# A nanobody against a ribosome-associated protein from Desulfobulbaceae

A helix leucine lying beside a β-strand marks this site on a ribosome-associated protein from Desulfobulbaceae, placing a nonpolar surface next to a run of backbone hydrogen-bonding groups.

Target sequence: MSDQNITISIRDEYIELYKLLKLANVAASGGEAKHMISEGMVRVNGEPETRKRRKTRVGETVQCNGVEIRVIAE

Starting nanobody: EVQVVESGGGLVQPGGSLRLSCAASGFSSSLAISDFGWYRQAPGNQHERVAIIDRSGKAKYPDSVKGRFTISRDNAKNTGYLQMNSLKSEDTAVYYCAAALGTRYLIIYWGQGTQVTVSS

Backbone model:
């Protein structure tokens, strides 16, 4: 079970994964977010993801460090 | 780290009352919660918003709870409240608090839920 659940609404079709982690305060900076992703600390829809600029779309979920982020449309 | 924690759930008889609290913490002193919301989900049902209150104190309710539930907030404590009166068995559910922040992106932090059971 995740320690924290967050829902983020986006206006565009997608948000890049590292930007999402920074927006959710999972990472303090874009560089930290990219590092976390490259180290295999991030899952998208339950699967490990290492592409820092992965397009994360409405309906997808991201898990990292006990935080679960659900992306929805504005 | 931002946290949203509900409290005040429990077992109550029909016609009874409960007051739920939603403590939001871990925000910087400069952040302001734009909205508090209360949602509920009973087994087998989709979640339902039962109250929302904006920063000015304006509240909205669905017909299912209007006149029985009252949402309020204490901005100094970053805490939202749900006063539930005249409870019915149909109100039995897990109640979740949501705290919303942001102007460009809406970021909604969810609590883990508190059980409310209305049974004789």
């Amino acid at each position: 079970m995740s320690d924290q659940n967050i829902t983020i609404s986006i206006r565009d079709e997608y948000i890049e994964l590292y930007k999402l982690l920074k927006l959710a305060n999972v990472a303090a900076s874009g560089g930290e977010a990219k590092h976390m992703i490259s180290e295999g600390m991030v899952r998208v829809n339950g699967e490990p993801e290492t592409r820092k600029r992965r397009k994360t779309r409405v309906g997808e979920t991201v898990q990292c460090n006990g935080v679960e982020i659900r992306v929805i449309a504005e | 780290e931002v946290q949203v924690v509900e409290s005040g759930g429990g077992l109550v008889q029909p016609g009874g009352s409960l007051r739920l609290s939603c403590a939001a913490s871990g925000f910087s002193s400069s952040l302001a919660i734009s909205d508090f919301g209360w949602y509920r989900q009973a087994p087998g049902n989709q979640h339902e918003r039962v109250a929302i209150i904006d920063r000015s104190g304006k509240a909205k309710y669905p017909d299912s709870v209007k006149g029985r539930f009252t949402i309020s907030r204490d901005n100094a404590k970053n805490t939202g409240y749900l006063q539930m009166n005249s409870l019915k068995s149909e109100d039995t559910a897990v109640y979740y608090c949501a705290a919303a922040l942001g102007t460009r992106y809406l970021i909604i932090y969810w609590g883990q839920g508190t059980q409310v059971t209305v049974s004789s």

All structures and binding effects described here came from prediction, not measurement. Numbering is sequential along each chain and follows no antibody scheme.

In the starting model, binder L106, I108 and W110 paired backbone to backbone with target S9, T7 and N5. Binder Y105, I107 and Y109 covered the nonpolar side of that strand and neighbouring target L23. All mutations were in the binder, and each design was built on the running best and compared with it.

## CDR3 along the target strand

Y105E put an acid in place of the ring that rested on target I10 and L23. Predicted binding was reduced. The complex could not be modelled reliably, possibly because a carboxylate is a poor partner for nonpolar side chains.

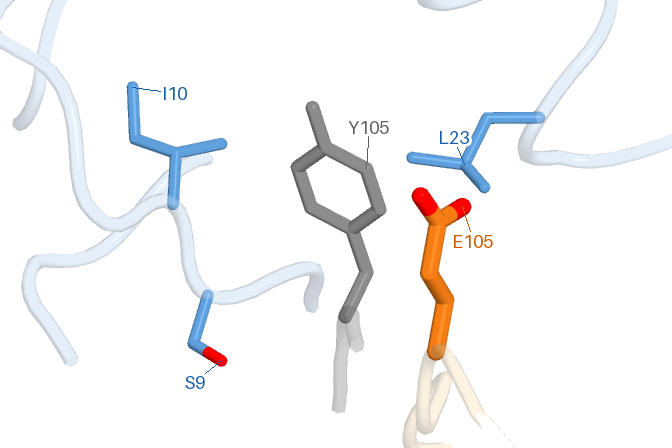
Y105E laid onto the earlier pose near target S9, I10 and L23, with the old side chain gray, the new one orange and target residues blue. In every panel, a dashed line is a polar contact in that particular model; a bond that most other predictions lack is treated as absent in the text.

Y105K tried the opposite charge against target I10 and L23. This design ranked lower, and its placement was uncertain. Since neither charge worked, the loss of the ring's broad packing surface was a likely cause.

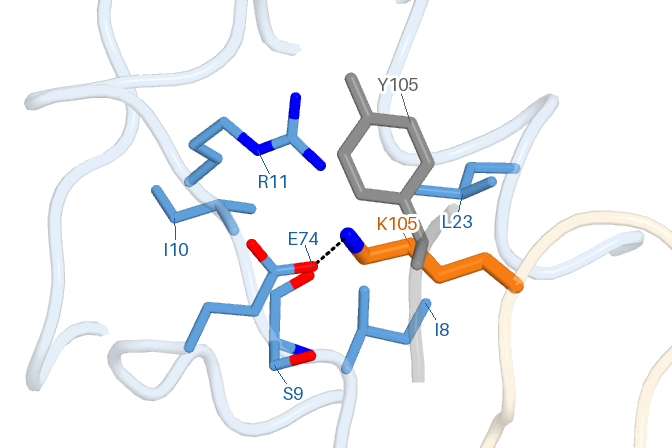
Y105K among target residues including I10, R11 and L23.

Y105S/I107F/I108F changed the same tyrosine along with I107, which touched target I8 and L23, and I108, which lay against target T7. The predicted effect was negative. No dependable binding geometry emerged, and the cost of losing one ring could not be separated from that of adding two.

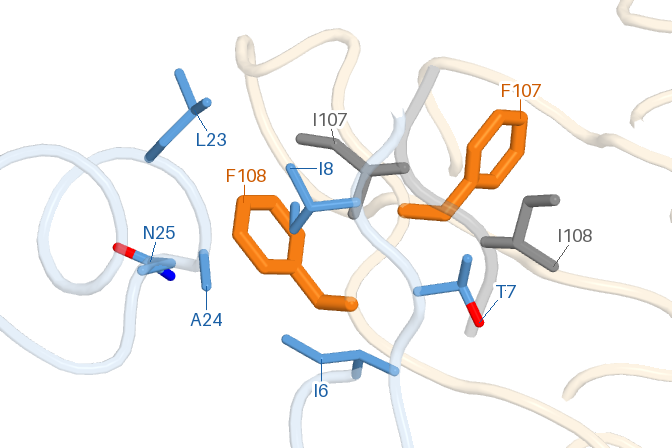
I107F and I108F near target I6, T7, I8 and L23.

I108E alone replaced the isoleucine that both paired with and packed against target T7. The modelled interaction got weaker, leaving no trustworthy contacts to inspect. Lost packing or glutamate's lower preference for strands may have mattered in this particular background.

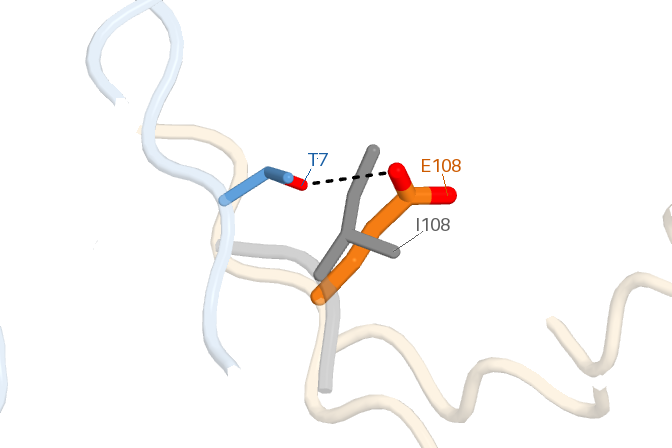
I108E beside target T7.

A100I enlarged a CDR3 residue that had no lasting contact with the target. Predicted binding was greatly improved, and this design became the running best. I100 made no lasting contact either, but binder Y109 gained a hydrogen bond to the backbone of target A24. The larger, branched side chain may have braced the loop from within.

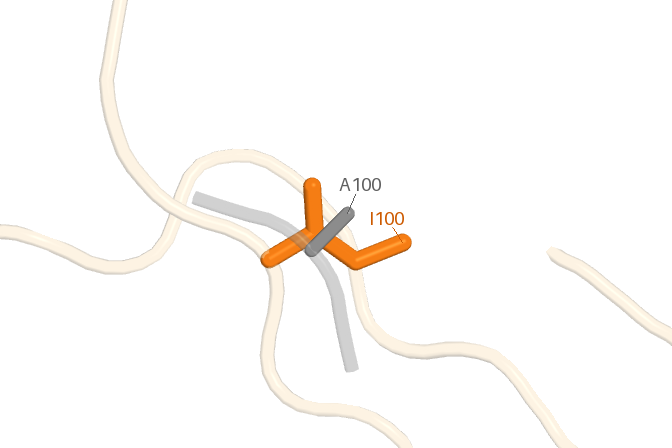
A100I, with no target residue near enough to draw.

Y105F/Y109I altered two tyrosines: Y105 now touched target I10, I15 and L23, while Y109 lay on target I6 and bonded to A24. The design ranked far lower and could not be placed with confidence. Isoleucine cannot make a side-chain hydrogen bond, which casts suspicion on Y109I, although neither mutation was tested alone.

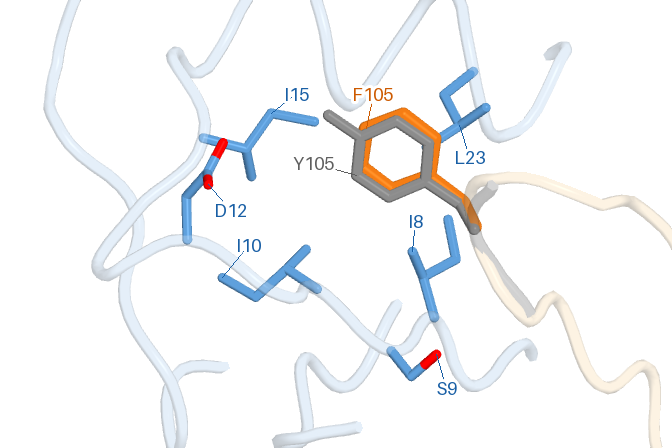
Y105F among target residues including I10, I15 and L23.

L31T/Y105E combined a change to a CDR1 leucine that grazed target N25 with removal of the ring over target I10, I15 and L23. The predicted effect was strongly negative, and the binding geometry was unresolved. This agreed with the earlier Y105E result, though the share due to L31T was unknown.

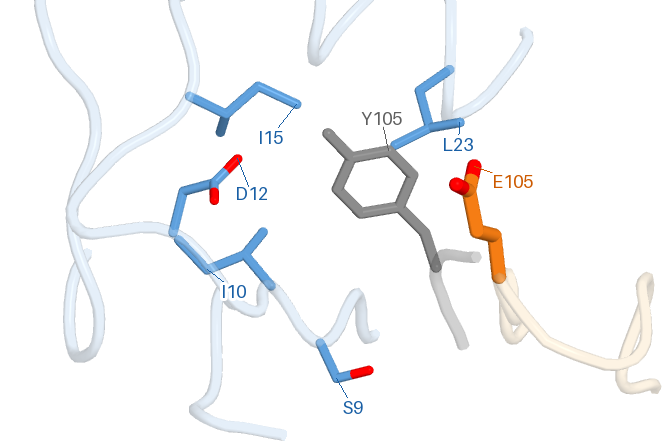
Y105E laid onto the earlier pose near target I10, I15 and L23.

I107V trimmed a methyl group from the side chain lying on target I8 and L23. Predicted binding was essentially unchanged, so the running best stood. Valine reached both residues, apparently preserving the packing that mattered.

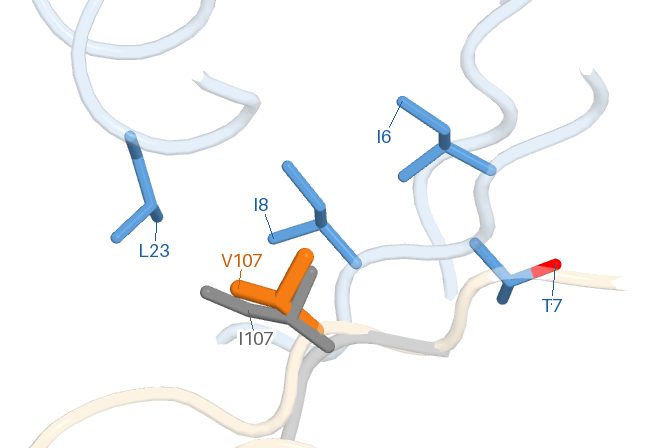
I107V with target I6, T7, I8 and L23.

L106R/I107V/I108E rewrote the middle of the binder strand, where L106 bonded to target S9, I107 touched I8 and L23, and I108 paired with and lay against T7. The design ranked higher, and all three mutations were carried forward. The backbone pairing survived, and binder W110 gained a backbone hydrogen bond to target Q4. However, an extra bond to S9 and this segment's packing on L23 and T7 dropped out, so the contacts explained the gain poorly. I108E had been unfavorable alone in the starting nanobody, which suggested that its effect depended on the surrounding sequence.

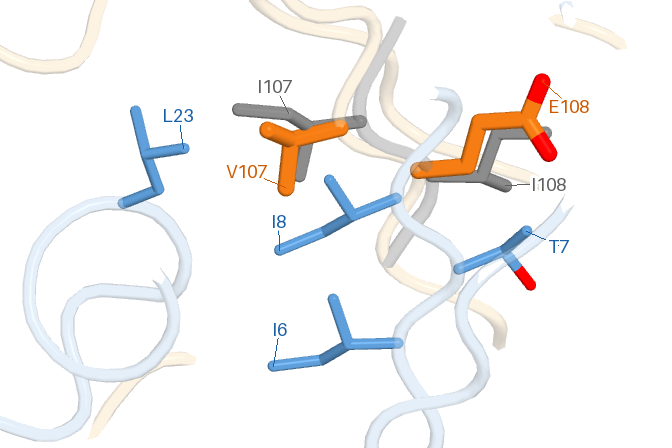
I107V and I108E alongside target I6, T7, I8 and L23.

## CDR1 and the target loop at N25

S28P/L31Q changed a serine with no regular target contact and the leucine that now leaned on target N25. The modelled interaction got stronger, and the pair joined the running best. P28 packed against N25, while binder Q31 and Y109 both hydrogen-bonded to it. Glutamine's amide plausibly suited the polar asparagine, and proline may have stiffened CDR1, but their contributions were not separated.

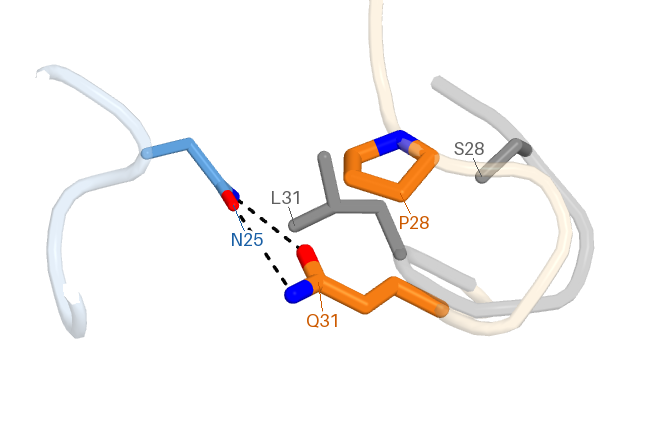
S28P and L31Q around target N25.

S30G/F36M/E108D changed two CDR1 residues without stable target contacts and shortened E108, which then had a hydrogen bond to target T7 besides its backbone pairing. Predicted binding was sharply reduced, and no reliable complex formed in the model. Aspartate's poor fit to strands, glycine's flexibility or disturbed internal packing at position 36 could each have contributed.

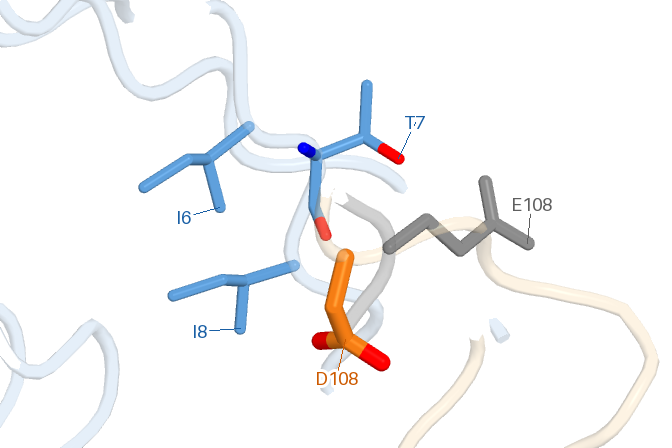
E108D laid onto the earlier pose beside target I6, T7 and I8.

A32I added bulk at a CDR1 position that did not consistently reach the target. It ranked about level with the running best and was not kept. Isoleucine found no regular partner either, which probably explained the neutral result.

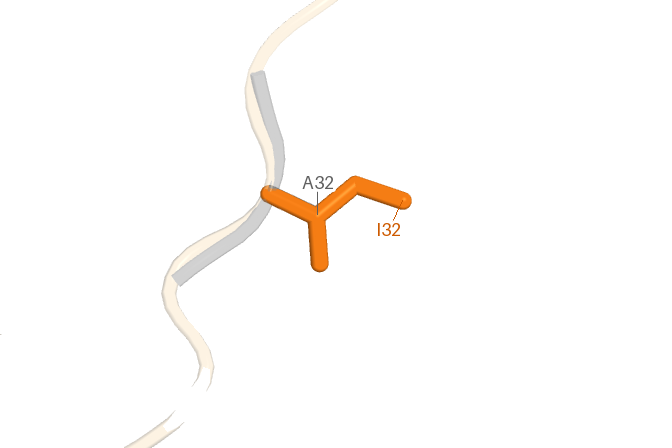
A32I, with no target residue within drawing range.

## CDR3 and its neighbouring contacts

G102L gave a side chain to a CDR3 glycine that had no persistent target contact. The predicted effect was positive, and the mutation entered the running best. L102 also lacked such contact, so direct packing did not explain the gain. Replacing glycine may have limited the loop's flexibility.

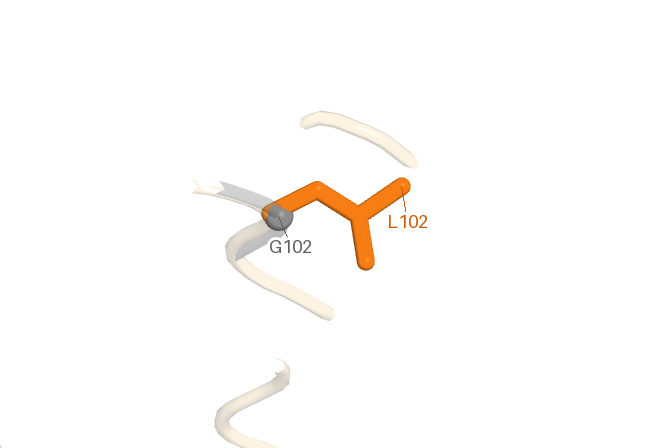
G102L, with no target residue close enough to show.

Q31S/T103L shortened the glutamine bonded to target N25 and replaced a threonine that only brushed target L23. Predicted binding stayed about the same, and neither mutation was retained. L103 settled against L23, and binder Y105 extended its packing to target I8, S9 and R11. Meanwhile, binder positions 31 and 109 lost their bonds to N25, and binder V4 lost its backbone bond to target Q4. The gains and losses may have cancelled.

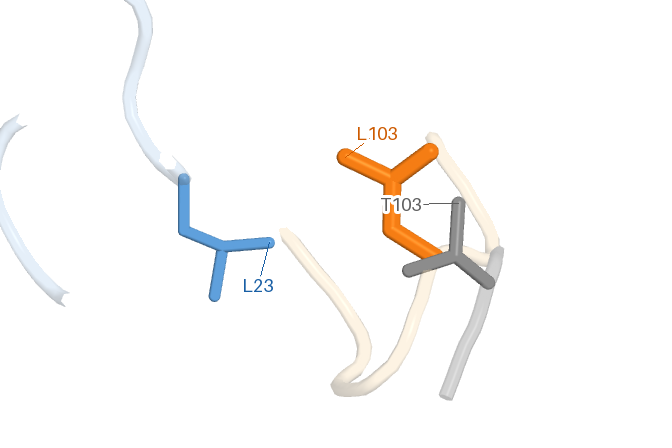
T103L next to target L23.

E108M removed the charge from a residue whose backbone paired with target T7. The predicted effect was neutral, and glutamate stayed. Methionine kept the same pairing, suggesting that the charge was dispensable in this background.

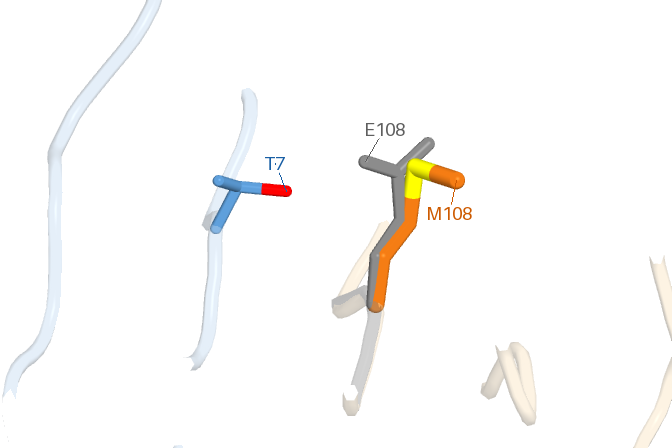
E108M opposite target T7.

## CDR1 and CDR2 outside the contact surface

S34N/D54S/R55Y changed one CDR1 and two CDR2 residues, none in sustained contact with the target. The modelled interaction got much weaker. The replacements made no sustained contacts either, leaving an indirect effect on loop shape as one possible explanation.

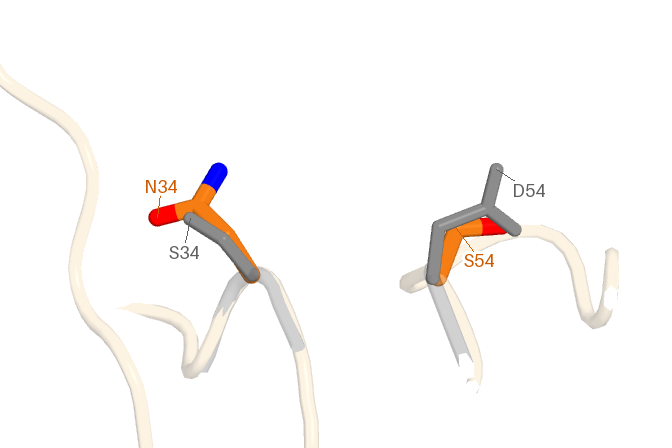
S34N and D54S, with no target residue near enough to draw.

S30D/D54S/A59T likewise altered CDR1 and CDR2 residues that had no regular target partners. The ranking was about unchanged, and the running best stood. The new residues also stayed clear of the interface. Because D54S was tolerated here, S34N, R55Y or the particular combination more likely caused the preceding loss.

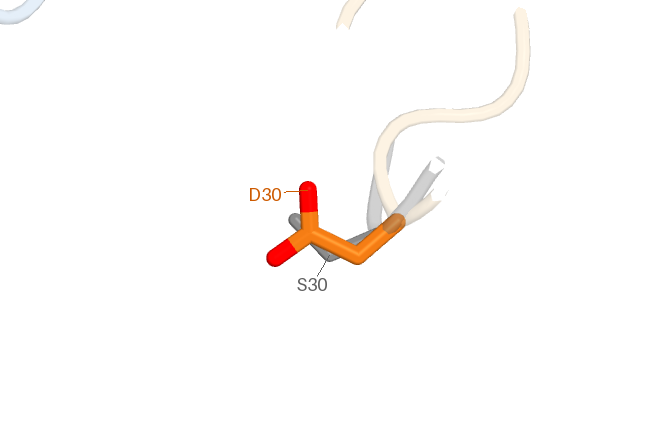
S30D, with no target residue within drawing range.

## The whole interface

The best design overall carried S28P/L31Q/A100I/G102L/L106R/I107V/I108E. It ranked far higher than the starting nanobody, and its interface was predicted with confidence.

Final nanobody: EVQVVESGGGLVQPGGSLRLSCAASGFPSSQAISDFGWYRQAPGNQHERVAIIDRSGKAKYPDSVKGRFTISRDNAKNTGYLQMNSLKSEDTAVYYCAAILLTRYRVEYWGQGTQVTVSS

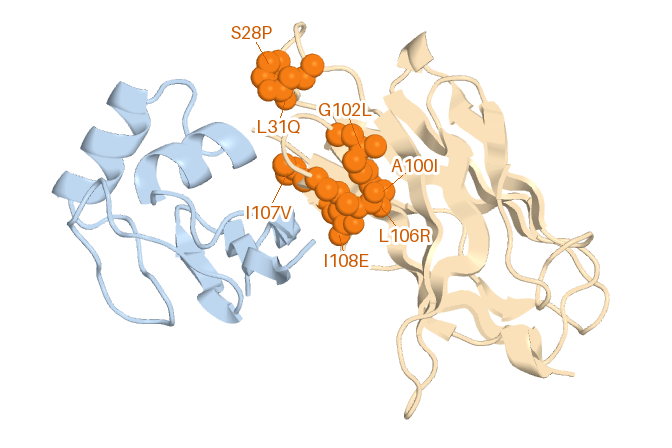
The final complex, with the target pale blue, the binder pale orange and side chains that differ from the start as orange spheres.

The predictions favored a binder strand whose positions 106, 108 and 110 paired with the backbone of target S9, T7 and N5. Around that pairing, they favored tyrosine at 105 over target I10, I15 and L23, and valine or isoleucine at 107 against I8 and L23. The best design also kept Y109, which packed on target Q4, I6 and A24 and bonded to A24 and N25, and W110, which lay on target N5 and bonded to T7. Position 108 accepted glutamate or methionine in the improved background.

Beyond the strand, the favored choices were proline at 28 together with glutamine at 31 around target N25, and larger aliphatic residues at 100 and 102, which probably supported CDR3. The predictions argued against a charge at 105. Less specifically, they disfavored the combinations that removed both tyrosines, put phenylalanines at 107 and 108, included aspartate at 108, or joined S34N with R55Y.